Computed Binding of a Nanobody to a Helical Face of Adenosylhomocysteine Nucleosidase

The surface covered by the binder is built mainly from two helical stretches of the target, one near the start of its chain and one near the end, with a neighboring strand and loops at the edge. It mixes greasy side chains with many acidic ones and a few basic ones. The target is adenosylhomocysteine nucleosidase from Bacillota, an enzyme that splits adenine from S-adenosylhomocysteine. The binder is a nanobody, a single antibody domain that reaches its target through three loops (CDR1, CDR2 and CDR3) and, here, part of its framework. The structures are computed models, and whether a replacement helps, harms or leaves binding unchanged is likewise a computed judgment, not a measurement.

Target sequence: MKLGIIGAMEIEIELLRDDLELQNTLHKAGMDFYQGILHDKEVVLVRSGIGKVNAAICTQILIDQLNVDQIIFTGVAGAIDTTLEVKDIVISTDLVQHDMDASAFGHREVGEIPELDKVSFAADKNLISLAEDIGEEVTKQEDIQVVTGRILSGDQFIANKNKVKELKETFGGFCTEMEGAAVGQVAYLNDTPFVIIRSISDSADEEADISFDEFVKVAASHSYQIVTRMLDRL
Starting binder sequence: QVQLVETGGGLVQPGGSLKLSCAASGSSVEKLTWGWYRQAPGKQRELVATMSRKGDTASEDSVKGRFTISRDNAKNTVYLQMNSLKPEDTAVYYCNAFDFFRGGDSYWGQGTQVTVSS

The two are predicted to dock like this:
């Protein structure tokens, strides 16, 4: 069992890399894939870079060249559900690319991926169940809410309350970020189990850049704690 | 090329104080997002204090009321003032800088040892 662990930014993976017993590093496509042992598990840890294209390239290399069997994405996100606050955790059920819009071509839905005829990409039920069990433990002992639900992705840092309302009305879901649905699409095309774990750093409104700046380190630390507890039980 | 160097660690008695310094080069401290972390023997590295680019600060619950992060822009240095030290504060302390606009890079110092003991 070899596990791929992706974060988009250094802050999203650096605590995991500090814990990693490094055995080898592959440099490819401008990314460093750190191979080694983490919590007694064989892992490949990588910073993909921000956005859907970077995440997709990273995910395909993990599957094809590094032969990972499962993928966890860890990182931060902006809340679109009004019940979520900074530090809260979202575990993905499914992911939608909110900025894919080919609807001008014959009544297709916004978010629908052409030729695949899919709007959402489902995360792995076993990885979700594991993360939910850990979330129940965290909620009992921490001032943190952990929810399981839809995550939206797009190549936009969402920082507008009206856009948040539009996204929620159109797609539903709990949070928005810039990578998860690309990971989901690649994993789907390669029959590879995955889950996305996101900690809320902001509310995707007009104060999002200030909130992100204030809370990104805390949110990344909480996402890290969830992932390490998952590693202990995989 | 941001580089960070921590100083100011040492041995201190319980109830005492220390001030850690993190000297930065390669960027101005006000352009970065800052954190202090610590790692006790056998434990995972944990965040203890943060400072935003605007200078807003917070301390984590484990050290709240005792530790304060600050900066001096003229000296290009970030500080951690540690008061009312306890044996459980014994750890290696690391400063960290995050630069979202420089490709999302994060920078660490080498750490400084703080030991709280009689």
């Amino acid at each position: 069992m070899k596990l791929g662990i992706i974060g988009a930014m250094e802050i999203e993976i650096e605590l995991l890399r500090d814990d990693l017993e490094l055995q080898n590093t592959l440099h490819k496509a401008g990314m460093d894939f750190y191979q080694g042992i983490l919590h007694d598990k064989e892992v490949v840890l990588v910073r993909s870079g921000i956005g859907k294209v970077n995440a997709a390239i990273c995910t395909q290399i993990l599957i094809d060249q590094l032969n990972v069997d499962q993928i966890i994405f860890t990182g931060v996100a902006g809340a679109i559900d009004t019940t979520l606050e900074v530090k809260d955790i979202v575990i993905s059920t499914d992911l939608v690319q909110h900025d894919m819009d080919a609807s001008a071509f014959g009544h297709r839905e916004v978010g629908e991926i052409p030729e695949l005829d899919k709007v959402s990409f489902a995360a792995d039920k076993n990885l979700i169940s594991l993360a939910e069990d850990i979330g129940e433990e965290v909620t009992k002992q921490e001032d943190i809410q952990v929810v399981t639900g839809r995550i939206l992705s797009g190549d936009q840092f969402i920082a507008n309350k009206n856009k948040v309302k539009e996204l929620k009305e159109t797609f539903g879901g709990f949070c928005t970020e810039m990578e998860g649905a690309a990971v989901g699409q690649v994993a789907y095309l390669n029959d590879t189990p995955f889950v996305i774990i996101r900690s809320i750093s902001d509310s995707a409104d007009e104060e999002a850049d200030i909130s992100f700046d204030e809370f990104v380190k805390v949110a990344a630390s909480h996402s890290y704690q969830i992932v390490t507890r998952m590693l202990d039980r995989l | 090329q941001v580089q960070l160097v921590e100083t100011g660690g040492g041995l201190v008695q319980p109830g005492g104080s220390l001030k850690l310094s993190c000297a930065a080069s390669g960027s101005s401290v006000e352009k970065l997002t800052w954190g202090w972390y610590r790692q006790a023997p056998g434990k995972q590295r944990e965040l203890v204090a943060t400072m935003s680019r605007k200078g807003d600060t917070a301390s984590e619950d484990s050290v709240k009321g005792r530790f304060t992060i600050s900066r001096d822009n003229a000296k290009n240095t970030v500080y951690l003032q540690m008061n009312s030290l306890k044996p459980e504060d014994t750890a290696v302390y690391y400063c960290n800088a995050f630069d979202f606009f420089r490709g999302g890079d994060s920078y660490w110092g080498q750490g400084t040892q703080v030991t709280v003991s009689s």

Residues are numbered sequentially along each chain, not by an antibody scheme. In the starting model, CDR2 of the binder lies over the target's later helix, around D213, E214 and K217. CDR3 spans both helical stretches: binder F98 and F100 pack among target M9, I11 and F212, while binder D105 forms a salt bridge with target R47. Binder framework residues R45 and W108 meet the earlier helix, at D18 and at E14 and L15. Each trial below is compared with the template, meaning the best design so far.

Trial 1. The replacement is S52T, in CDR2 of the binder. It is inferior to the template by the score, so S52 stays. In the template, S52 packs on target D213 and E214. The model does not settle on a reliable placement for the variant, so no contacts can be read for T52. Threonine keeps the hydroxyl but is bulkier, and a likely reason for the loss is that this spot has little room to spare.

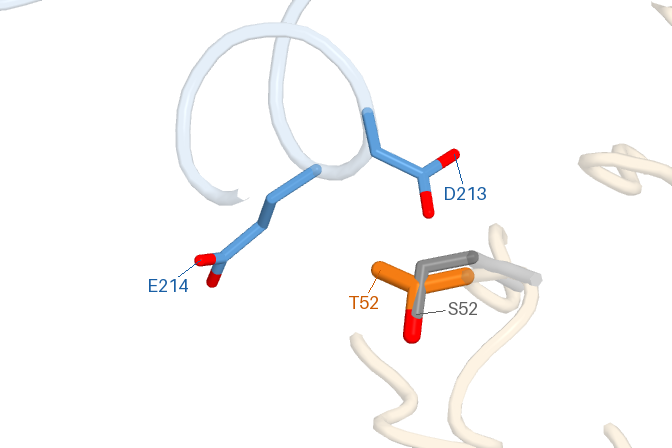
Close-up of S52T, with the old side chain gray, the new one orange and target residues D213 and E214 blue. Throughout, dashed lines are the polar contacts of just the one model drawn; the text counts only contacts that most of the models share.

Trial 2. Two replacements are made together, T50E in CDR2 and G103R in CDR3. The pair is far inferior by the score, and the template is unchanged. T50 packs on target K217, and G103 gives a backbone hydrogen bond to target R47. Neither contact can be traced in the variant, whose position is uncertain. Both new side chains are long and charged where the old ones are small, which may be what the interface fails to accommodate. The trial cannot say which replacement does the damage.

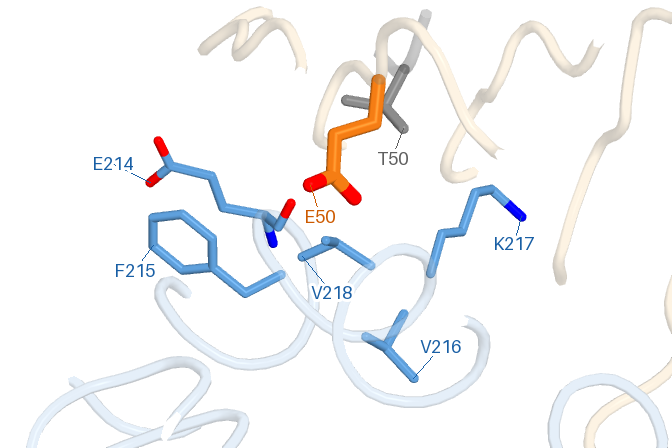
Close-up of T50E, with target residues E214, F215, V216, K217 and V218.

Trial 3. N96G alters the start of CDR3. By the score the variant is far inferior, and N96 is retained. The asparagine side chain hydrogen-bonds to target K217. Glycine has no side chain with which to make that bond, and this is the probable source of the loss, though the variant's own pose is too unsure to confirm it.

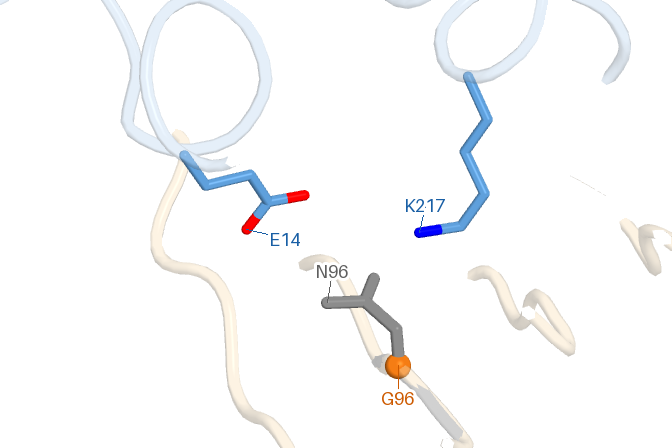
Close-up of N96G, the variant laid onto the earlier design's pose, with target residues E14 and K217.

Trial 4. D56Q changes a CDR2 residue of the binder. The variant is superior by the score and becomes the template. D56 sits close to target E214, so two negative charges face each other. Q56 is neutral and packs on E214 instead. Relief from that repulsion is the simplest explanation for the predicted gain.

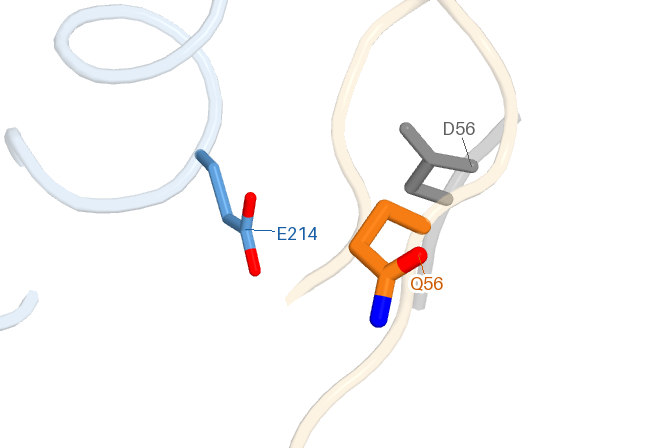
Close-up of D56Q, with target residue E214.

Trial 5. K54D and A58I are introduced together, both in CDR2. The pair is superior to the template by the score, and both replacements are carried forward. K54 has only glancing contact with target I210 and D213, whereas D54 places a negative charge near D213, which by itself looks unhelpful. A58 has no lasting contact, but I58 packs on target E214, F215 and V218. The packing of binder W108 on target L15 disappears. The added greasy surface at position 58 plausibly contributes to the gain, but the two replacements are not separated here.

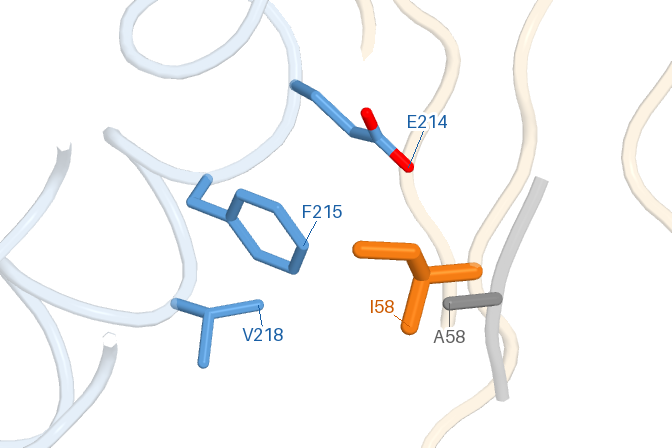
Close-up of A58I, with target residues E214, F215 and V218.

Trial 6. F101Y adds a hydroxyl to an aromatic residue in CDR3. The score places the variant level with the template, which is kept. F101 has no lasting contact with the target, and Y101 only grazes target D209. With so little contact before or after, a near-neutral result is unsurprising.

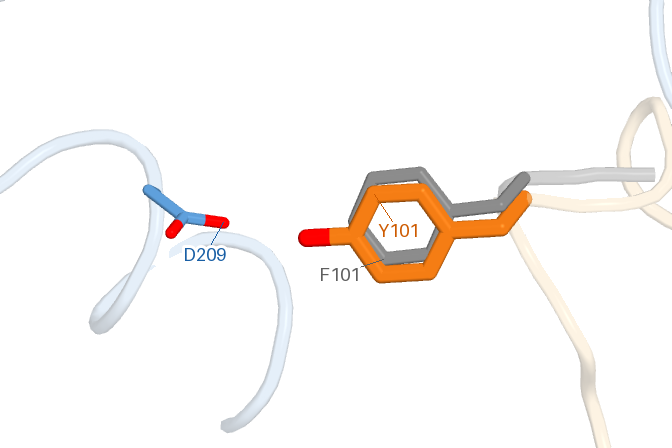
Close-up of F101Y, with target residue D209.

Trial 7. T50K returns to the CDR2 position that packs on target K217, this time as a single replacement. It is far inferior by the score, and T50 remains in the template. No dependable pose emerges for the lysine variant. Lysine would bring a positive charge toward K217, but glutamate, of opposite charge, also appears in a far inferior variant, although alongside G103R. A reason that fits both is that a long, charged side chain does not suit a place filled by small threonine.

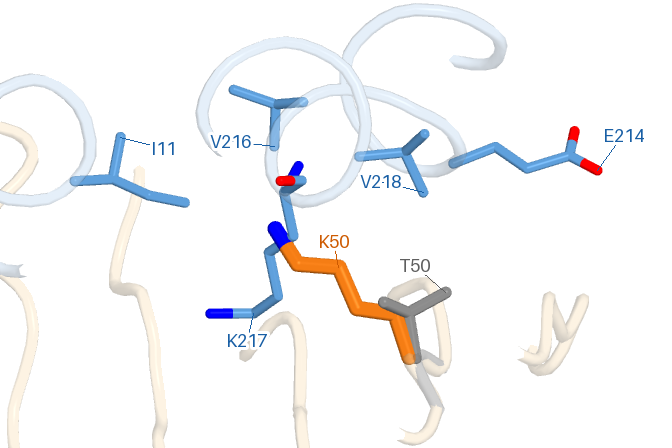
Close-up of T50K, the variant laid onto the earlier design's pose, with target residues I11, E214, V216, K217 and V218.

Trial 8. R53K exchanges one positively charged CDR2 residue for another. The two designs are equivalent by the score, and the template keeps R53. The arginine forms a salt bridge with target D213, packs on it, and gives it a hydrogen bond from the binder's backbone. K53 retains the packing and the backbone bond, while the salt bridge is no longer seen. Those retained contacts, together with the preserved positive charge near an acidic residue, may be enough to hold the score steady.

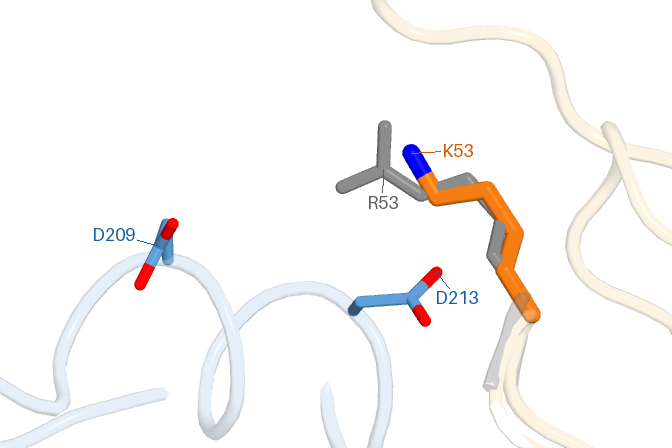
Close-up of R53K, with target residues D209 and D213.

Trial 9. I58V in CDR2 is combined with F101Y in CDR3. Together they are inferior by the score, and neither enters the template. V58 still packs on target E214 and F215 but gives up V218, while position 101 has no lasting contact in either form. Because F101Y alone leaves this same template's score about unchanged, the loss points toward I58V. Valine is smaller than isoleucine, and the reduced greasy contact is a reasonable cause.

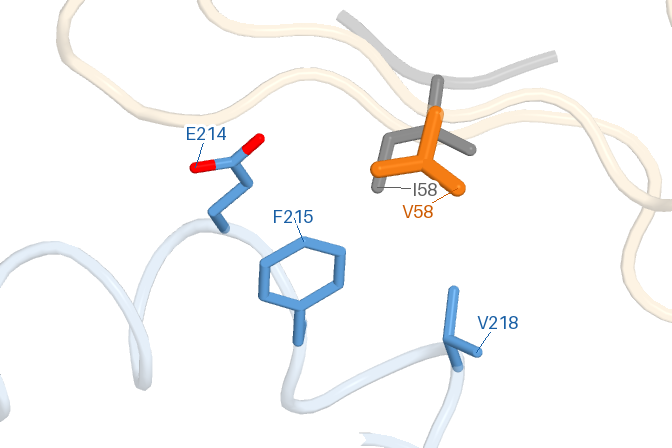
Close-up of I58V, with target residues E214, F215 and V218.

Trial 10. W34M replaces a large aromatic residue in CDR1 with a slimmer, flexible one. The variant is superior by the score, and M34 joins the template. Both W34 and M34 touch target K217 only lightly, so the direct contact does not explain the gain. Elsewhere, binder Y37 now packs on K217 and binder N96 hydrogen-bonds to target E14. These shifts accompany the better score, but whether they cause it is unclear.

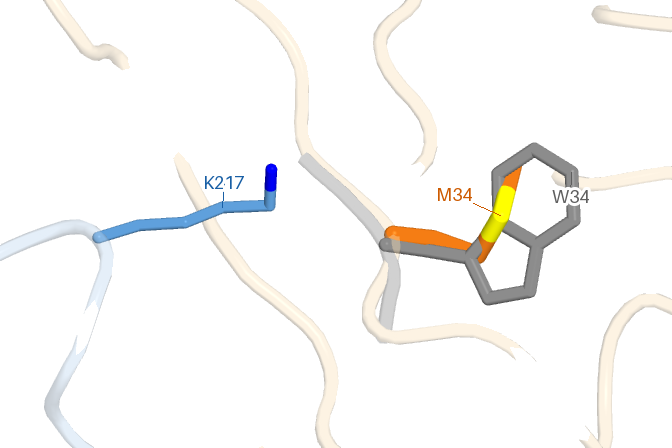
Close-up of W34M, with target residue K217.

Trial 11. T33Q lengthens a polar CDR1 residue of the binder. By the score it is far inferior, so T33 is kept. T33 hydrogen-bonds to target D213 and packs on K217. Q33 keeps the packing, and its side chain bonds to the backbone of D213. The losses lie elsewhere: N96 no longer bonds to target E14, F98 no longer packs on F212, and binder D54 comes close to the like-charged D213. The larger side chain may disturb its surroundings even while making its own contacts.

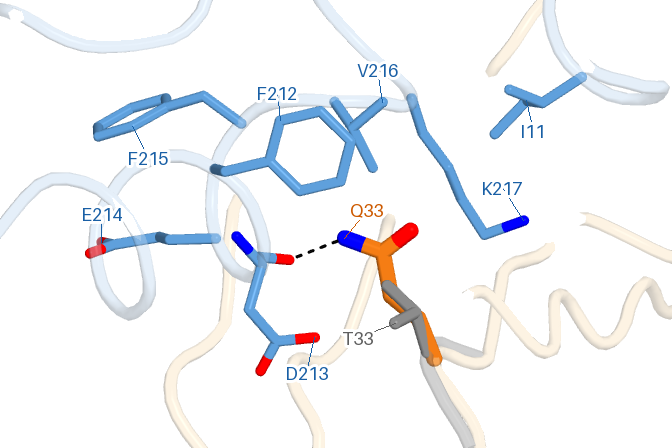
Close-up of T33Q, with target residues I11, F212, D213, E214, F215, V216 and K217.

Trial 12. Q56R in CDR2 is paired with F100L in CDR3. The pair is superior by the score, and both become part of the template. Q56 packs on target E214; R56 does the same and adds a salt bridge to it. F100 packs on target M9 and F212, while L100 keeps only F212. The new pairing of opposite charges is the likelier contributor, since position 100 loses contact, but the trial does not test either replacement alone.

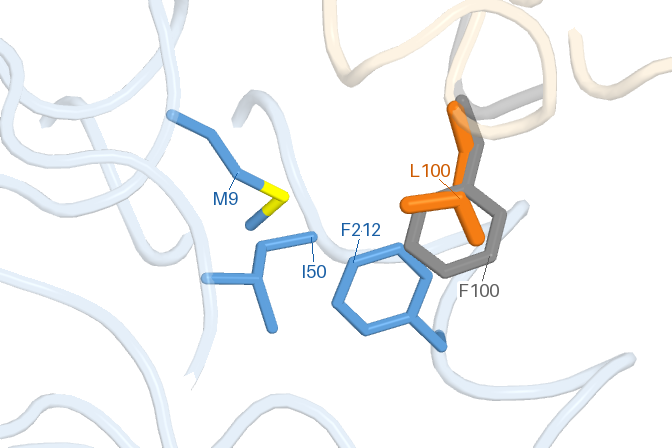
Close-up of F100L, with target residues M9, I50 and F212.

Trial 13. F101Y is tried again, now on the updated template. The outcome is a tie by the score, and F101 stays. Neither phenylalanine nor tyrosine makes a lasting contact with the target. This agrees with a position that has little direct part in the predicted interface.

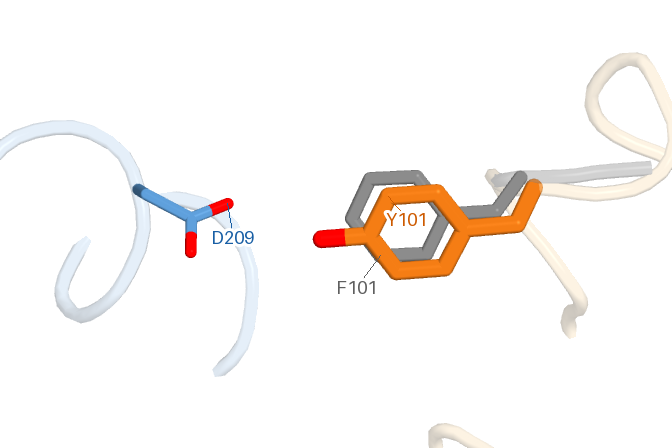
Close-up of F101Y on the updated template, with target residue D209.

Trial 14. F98P and G103S are made together in CDR3. The pair is far inferior by the score, and the template is not altered. F98 packs on target M9, I11 and V216, and G103 supplies a backbone hydrogen bond to R47. The variant has no trustworthy pose from which to read replacement contacts. Proline lacks the broad aromatic surface of phenylalanine and stiffens the backbone, which could account for much of the loss, but the share due to G103S is unknown.

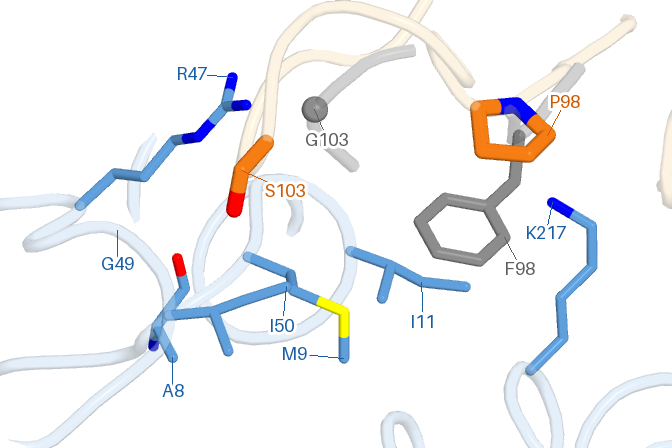
Close-up of F98P and G103S, the variant laid onto the earlier design's pose, with target residues A8, M9, I11, R47, G49, I50 and K217.

Trial 15. R56G removes the side chain at position 56 of CDR2. It is inferior by the score, and R56 is retained. The arginine packs on target E214 and forms a salt bridge with it, whereas G56 has no lasting contact. Losing both the opposite charge and the side chain's bulk fits the predicted decline.

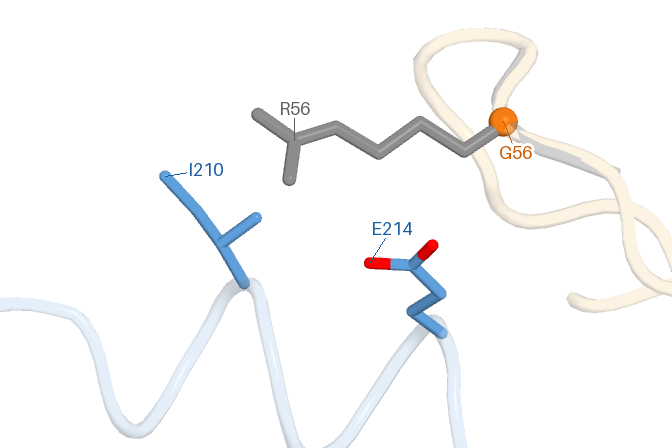
Close-up of R56G, with target residues I210 and E214.

The best design is therefore the template that emerges from trial 12, carrying W34M, K54D, D56R, A58I and F100L relative to the start. It is far superior to the starting design by the score, and its modelled interface is confident.

Final binder sequence: QVQLVETGGGLVQPGGSLKLSCAASGSSVEKLTMGWYRQAPGKQRELVATMSRDGRTISEDSVKGRFTISRDNAKNTVYLQMNSLKPEDTAVYYCNAFDLFRGGDSYWGQGTQVTVSS

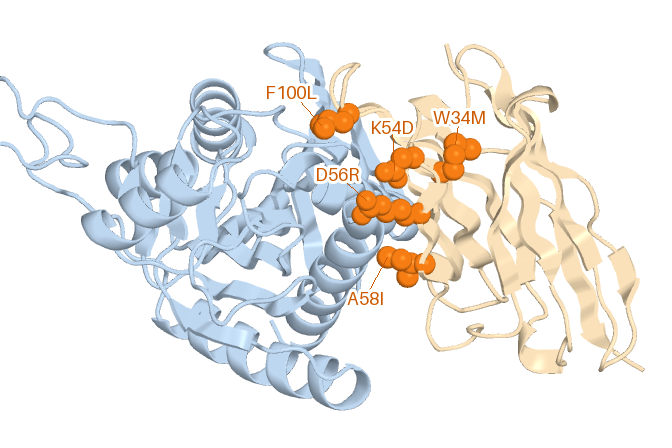
The whole final complex, with the target pale blue, the binder pale orange and the side chains that differ from the start shown as orange spheres.

What this target wants from a binder, as far as the predictions go, is a close fit to its later helix and charges that answer its own. Near target E214, position 56 favors a positive side chain: aspartate is the poorer choice beside glutamine, and glycine is poorer than arginine. At position 53, near D213, arginine and lysine serve about equally well. Position 58 favors a bulky greasy residue against F215 and V218, with isoleucine apparently preferred to valine.

Small residues are favored at 50 and 52, and threonine over glutamine at 33. Position 96 calls for a side chain that can hydrogen-bond, since glycine fares badly there. F98 and G103 appear worth keeping, though changes at 103 were only ever tested in pairs, as was the loss of F98. Methionine is favored at 34 for reasons the contacts do not show, while 101 tolerates either phenylalanine or tyrosine. The separate effects of D54 and L100 remain open.

The framework contacts of R45 with D18 and W108 with E14 and L15, and the D105 salt bridge with R47, also support the modelled interface, but no trial tests them. The predictions advise against negative charge beside E214, long charged side chains at 50, and trimming away side chains that already hold the helix.